A minibinder against a winged helix DNA-binding domain-containing protein

A binder to this winged helix DNA-binding domain-containing protein must recognize a largely helical surface on which nonpolar side chains lie among hydroxyls, amides and charges. Covering the nonpolar groups is favorable, but any polar group that loses its water in the process needs a new partner.

The target sequence is MTEKQNSATEPADAHTEDEAIPHLGDSLARLEPELNNPTRLAIVSSLKNRDKAEFKLLRDSLGVSDSVLSRHITALEKAGMVEVKKGYVGKRPRTWVSISKDGNNRLDAHIQALRELAGA

The starting minibinder, of 66 residues, is DREDTRIMLRMLALYFRAADRGSPAADRELKALAKRYRGRNVVPAVGVLFRLILGDDRYADDFRPV

The two are predicted to dock like this:
Amino acid sequence: MTEKQNSATEPADAHTEDEAIPHLGDSLARLEPELNNPTRLAIVSSLKNRDKAEFKLLRDSLGVSDSVLSRHITALEKAGMVEVKKGYVGKRPRTWVSISKDGNNRLDAHIQALRELAGA
Amino acid sequence: DREDTRIMLRMLALYFRAADRGSPAADRELKALAKRYRGRNVVPAVGVLFRLILGDDRYADDFRPV
């Protein structure tokens, strides 16, 4: 028994022109998912023209807490956008973050997509 | 946070309109949004993007961390 195709004939949701922003789902489908979070975008952007940055520097530059920054760094590392190295200076732990080659390319593509969406 | 994502997209749309088309209205609205959403993480995050990727210091004070 062929399933009825009633959903194809349902009226599309009326788009109101009162909202200047496209539906979030459409915008997210065109962008790099990990970089749709503004803090994650800012982290990767801060690393683009650097060899590396210490966790403390990123935290202070972005004005976020340790826990917020750590959560985003972990997500970006899992997505392959950044690389994390841990070490010590004496007995004091230090964490260094750098953008990966893949992350650099994906950031460039994401920014271009944002410019295109903003111009539409 | 989906709301922060939506705010960022609106800020970027206003930024490119102000920068690419010279729109004083977009410039004023962008500054108003930074003030309206002060305290949310999206504001300093967008400020970093403007300064470091887009090379634009015009909004540094408006988008500074709390």

Every structure and outcome here reflects how a predictive model sees the interface, and none comes from an experiment. The binder meets the target through its first and third helices. Each mutant is made from, and compared with, the best design so far, called the template.

F16L, in the first helix, gives a predicted loss. The template's Phe16 rests against target Arg115 and Ala118, whereas the mutant cannot be placed reliably. Leucine is still nonpolar, so the size or flat face of the ring may be what matters.

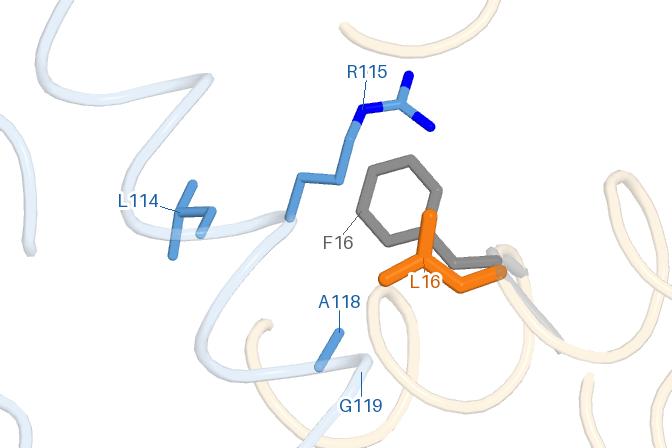
F16L overlaid on the template's pose near target Leu114, Arg115 and Ala118, with the old side chain gray, the new one orange and the target blue. Only one of the repeated predictions is pictured each time, with dashes for its possible hydrogen bonds; the text follows the consensus of the predictions, so the two can differ.

With F16L and P65D together, predicted affinity also falls. The binder's Pro65, in a loop, only grazes target Ser61 and Leu62, and the mutant's position is again uncertain. Since F16L is unfavorable alone, no separate cost can be assigned to the aspartate.

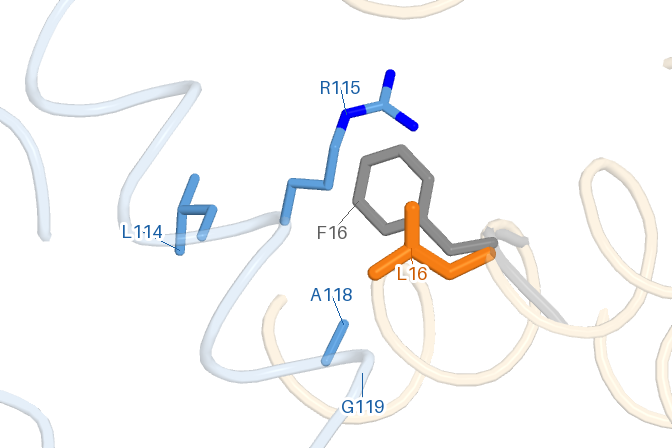
F16L in the double mutant, overlaid on the template's pose near target Leu114, Arg115 and Ala118.

D1N, at the binder's amino terminus, is expected to hurt. Asp1 makes glancing contact with target Asn37, and the neutral amide leaves no dependable model of the complex. The charge may contribute, but so faint a contact explains little.

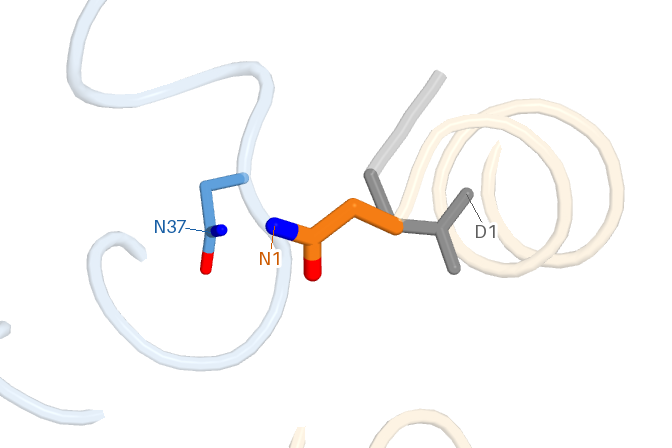
D1N beside target Asn37.

R2L with I53W leaves predicted affinity about level, and neither is kept. Binder position 2 has no lasting contact in either form. In the third helix, Ile53 lies against target Ser45, Lys48 and Ile111. Tryptophan gives up Lys48 and gains a backbone hydrogen bond to target Asn49. The binder shifts and makes new contacts elsewhere, yet the added contact brings no net benefit.

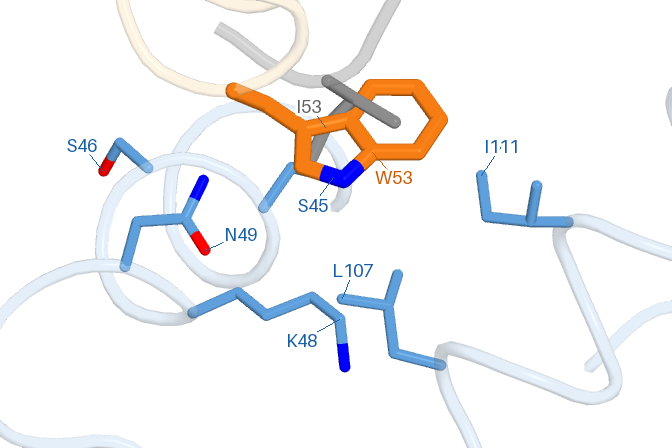
I53W among target Ser45, Lys48, Asn49 and Ile111.

V48I with L49V, both in the third helix, produces a large predicted gain and becomes the template. The binder's Ile48 keeps valine's contact with target Ala42 and reaches target Leu62, while its Val49 stays on target Leu41 and lets go of target Ile111. In effect, one methylene group moves to the neighboring position. This probably matches the target's contour better, although neither mutation can be credited alone.

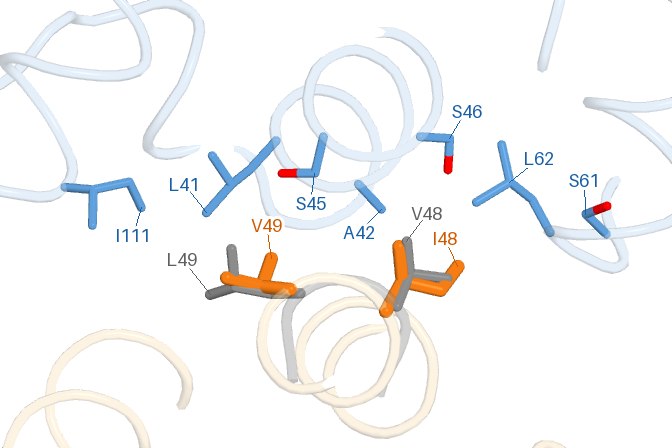
V48I and L49V with target Leu41, Ala42, Leu62 and Ile111.

With T5N and F16E, the modelled interface deteriorates sharply. The template's Thr5 hydrogen-bonds to the backbone of target Asn36, and its Phe16 now covers target Leu114, Arg115 and Ala118. No trustworthy arrangement emerges for the mutant. A carboxylate is likely a poor cover for that patch despite the nearby arginine, but losing the threonine may also count.

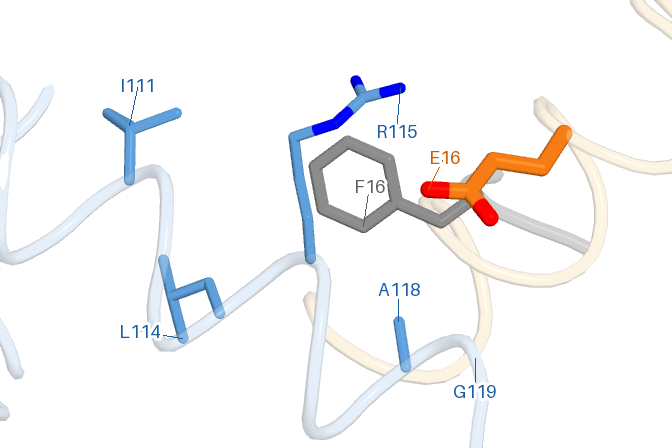
F16E near target Leu114, Arg115 and Ala118.

D4M, early in the first helix, is expected to help and is carried forward. Asp4 sits against target Pro38, which methionine only brushes, so tighter packing is not the explanation. Removing a charge from beside a nonpolar ring may lower the cost of shedding water.

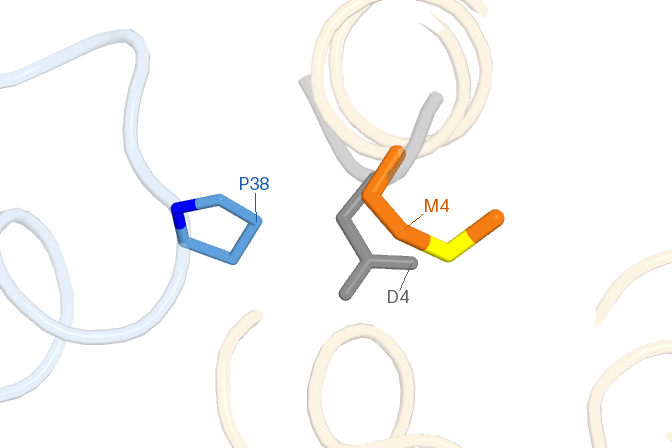
D4M beside target Pro38, with the old binder overlaid on the new pose.

I48V with V49M brings a large predicted loss. The template's Ile48 and Val49 touch target Ala42 and Leu41 respectively, and the mutant has no well-defined placement. Like the starting design, it has a shorter side chain at 48 and a longer one at 49, which suggests that this distribution of bulk fits poorly.

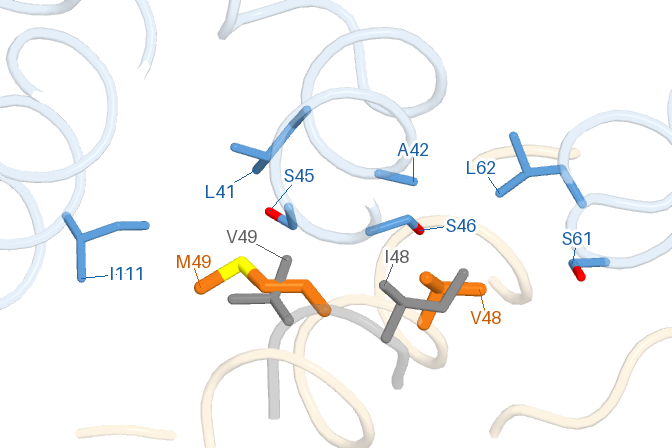
I48V and V49M with target Leu41, Ala42, Leu62 and Ile111.

Predicted affinity falls with D20N. Asp20, late in the first helix, forms a salt bridge with target Arg115, whereas asparagine merely skims target Arg115 and Ala120. A backbone hydrogen bond between binder Leu52 and target Asn49 also disappears. Acid and amide are nearly the same size, so the missing charge is the likely cause.

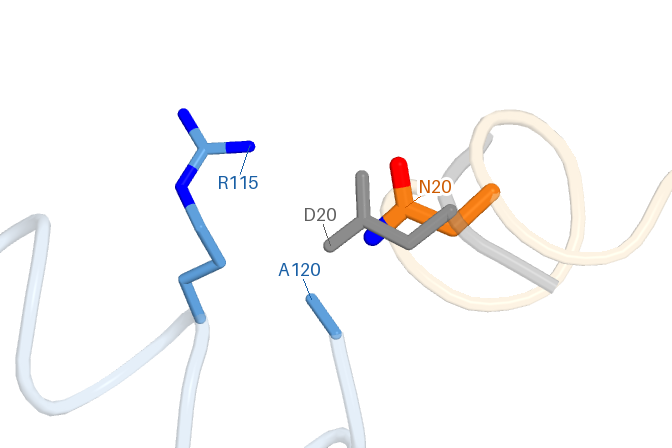
D20N near target Arg115 and Ala120.

M8I with R28E is expected to hurt greatly. Met8, in the first helix, spreads across target Asn36, Asn37, Pro38 and Leu41, but isoleucine reaches only Pro38. The binder shifts, gaining contacts that include a hydrogen bond to target Thr39 and losing others at target Leu114 and Gly119. Position 28, in the second helix, stays clear of the target, making the shorter, branched Ile8 the likelier culprit.

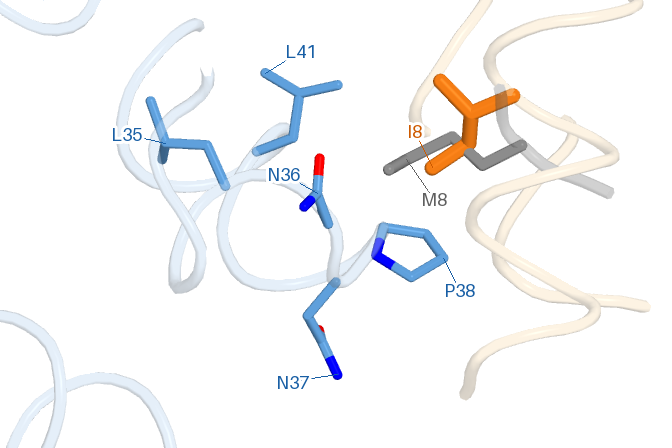
M8I with target Asn36, Asn37, Pro38 and Leu41.

A13K with V42F gives another large predicted loss. The binder's Lys13 presses against target Ala118, which alanine hardly reaches, and its Phe42 takes over valine's contact with target Pro38. Binder Met4 moves onto Pro38 as well, but Met8 loses target Leu41 and Arg21 loses target Gly119. Added bulk at either position may disturb the seating of the first helix.

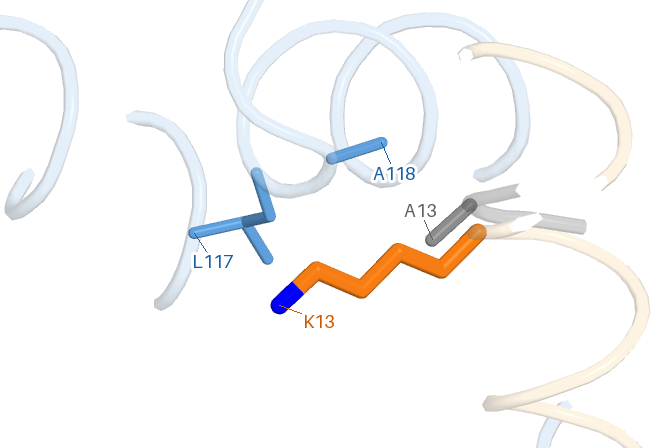
A13K beside target Leu117 and Ala118.

A25H makes no appreciable difference to the prediction and is not retained. Neither alanine nor histidine holds a contact with the target from this second-helix position, which presumably explains the tolerance.

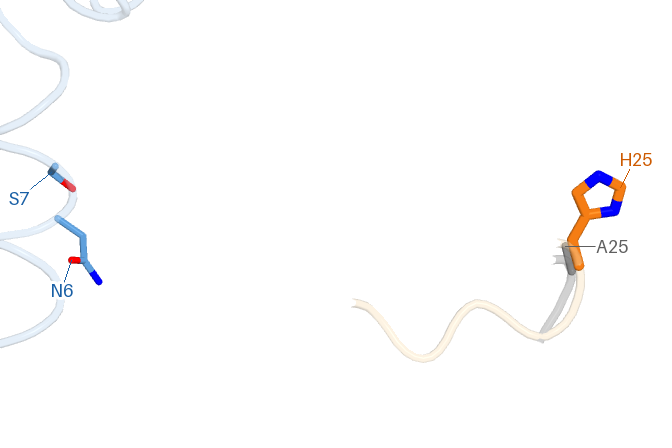
A25H with target Asn6 and Ser7.

With M8F, predicted affinity falls steeply. The ring keeps methionine's contacts with target Asn37, Pro38 and Leu41 but loses Asn36, and binder Thr5 no longer hydrogen-bonds to that residue's backbone. Together with the isoleucine mutant, this suggests that the site suits a flexible, unbranched chain and that nonpolar character alone is insufficient.

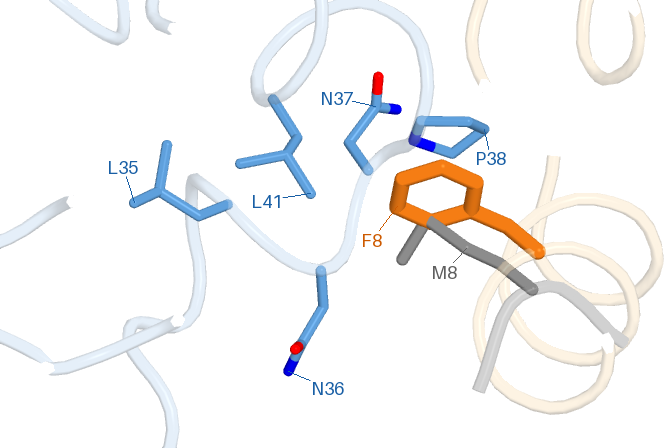
M8F with target Asn36, Asn37, Pro38 and Leu41.

F16A with R17I makes the modelled interface deteriorate severely. The mutations remove the ring that covers target Leu114, Arg115 and Ala118, along with the arginine that hydrogen-bonds to the Ala118 backbone. The mutant cannot be positioned with assurance. Alanine offers little surface and isoleucine no side-chain donor, so both may contribute.

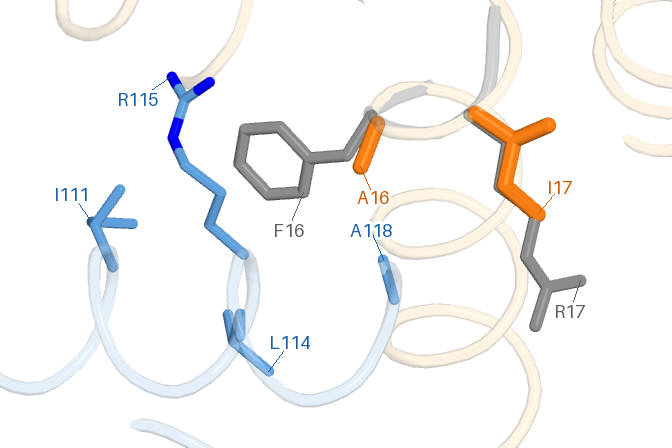
F16A and R17I overlaid on the template's pose near target Leu114, Arg115 and Ala118.

F16M with I53N likewise brings a large predicted loss. The template's Phe16 covers the patch around target Arg115, and its Ile53 meets target Ser45 and Lys48, while the mutant's contacts are unresolved. Methionine may be no better a substitute for the ring than leucine, though the polar Asn53 could share the blame.

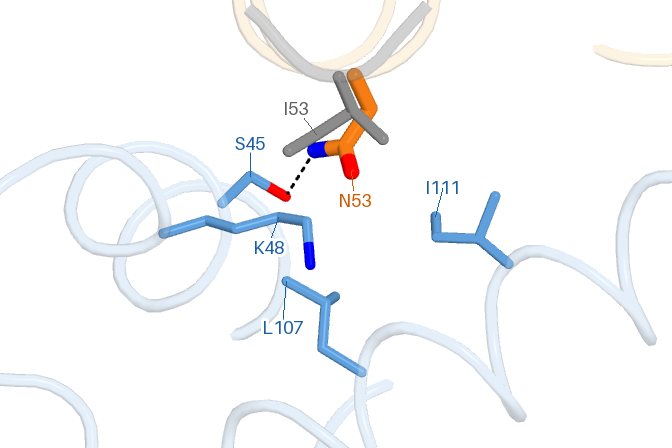
I53N near target Ser45, Lys48, Leu107 and Ile111.

R17F with D20W is expected to hurt badly. Aromatic rings replace the side chains that supply the hydrogen bond to target Ala118 and the salt bridge to target Arg115, and no convincing complex results. This end of the first helix appears to need polar complementarity more than bulk.

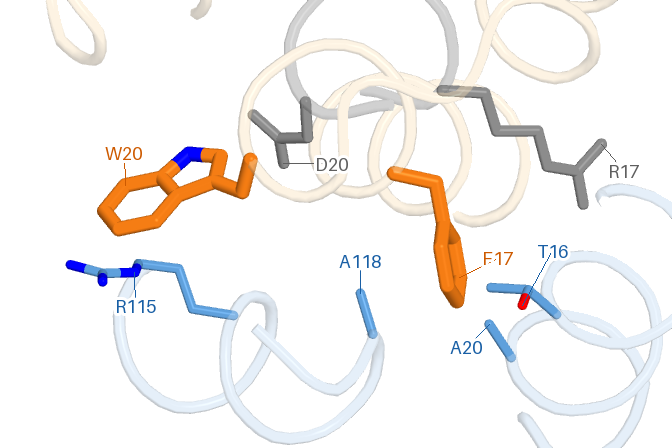
R17F and D20W with target Thr16, Ala20, Arg115 and Ala118.

R28Q leaves predicted affinity essentially unchanged, and the template stands. Neither side chain engages the target steadily. The arginine thus seems dispensable, which supports, without proving, the view that M8I drives the loss seen alongside R28E.

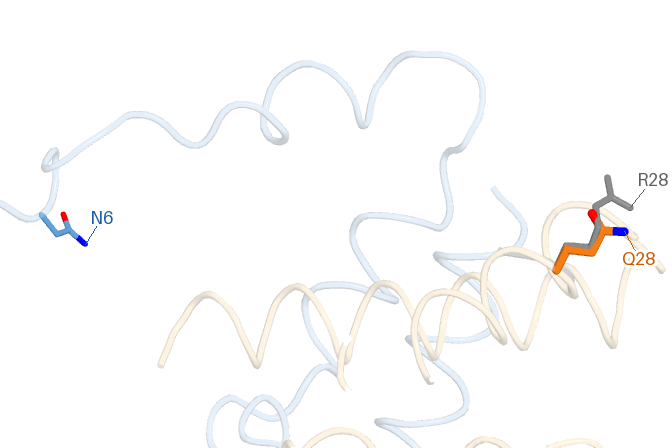
R28Q with target Asn6.

With A45Q and I53A, both in the third helix, the modelled interface improves, and the pair enters the template. The binder's Ala45 touches only target Pro38, while glutamine extends to target Thr39 and Ala42 and hydrogen-bonds to the threonine's backbone and side chain. Binder Ala53 keeps target Ser45 but releases Lys48, and binder Ile48 gains target Ser46. The new hydrogen bonds are a plausible cause, although reduced bulk at 53 may also help.

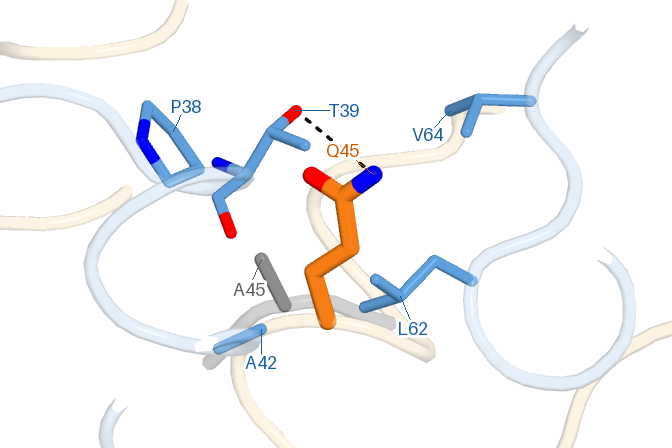
A45Q with target Pro38, Thr39 and Ala42.

Q45P with V49Q gives a large predicted loss. Proline cannot make glutamine's hydrogen bonds to target Thr39 and tends to disrupt a helix, while Gln49 puts an amide where valine meets target Leu41. Either could be responsible, and the mutant's placement is too uncertain to decide.

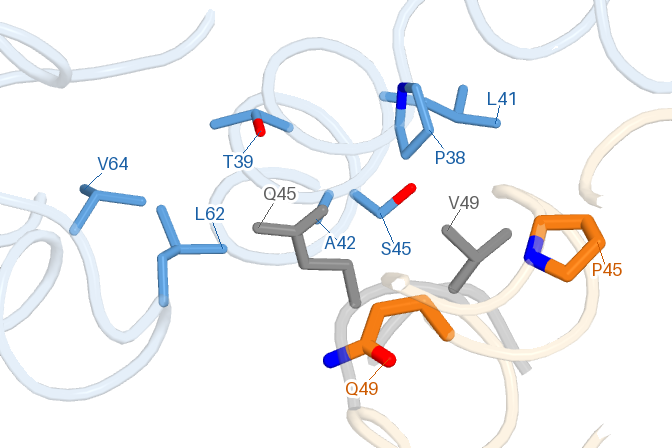
Q45P and V49Q overlaid on the template's pose near target Pro38, Thr39 and Leu41.

The best design carries D4M, A45Q, V48I, L49V and I53A, with a confidently modelled interface and a large predicted gain over the start. Its sequence is DREMTRIMLRMLALYFRAADRGSPAADRELKALAKRYRGRNVVPQVGIVFRLALGDDRYADDFRPV

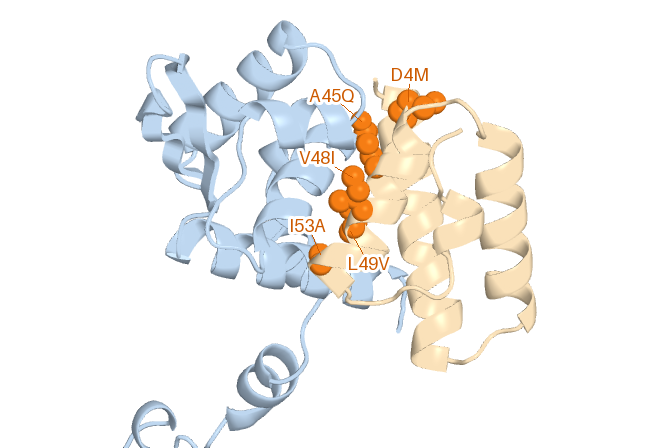
The final complex, with the target pale blue, the binder pale orange and the side chains that differ from the start as orange spheres.

On the binder's first helix, the predictions favor a flexible Met8 across target Asn36, Asn37, Pro38 and Leu41, an aromatic Phe16 over target Leu114, Arg115 and Ala118, and an acidic Asp20 opposite Arg115. Methionine is preferred to aspartate at position 4. The binder's Thr5, Arg17 and Arg21 add hydrogen bonds to the target backbone, though their separate worth is untested.

On the third helix, where the evidence comes from paired mutations, the predictions favor Ile48 and a compact Val49 against target Ala42 and Leu41, a Gln45 that hydrogen-bonds to target Thr39, and a small residue accompanying it at 53. They disfavor branching or a ring at binder position 8, loss of the ring at 16, neutralizing Asp1 or Asp20, added bulk at 13 and 42 together, and proline at 45 combined with a polar residue at 49. The single mutations in the second helix, which makes no steady contact at those positions, offer no predicted gain.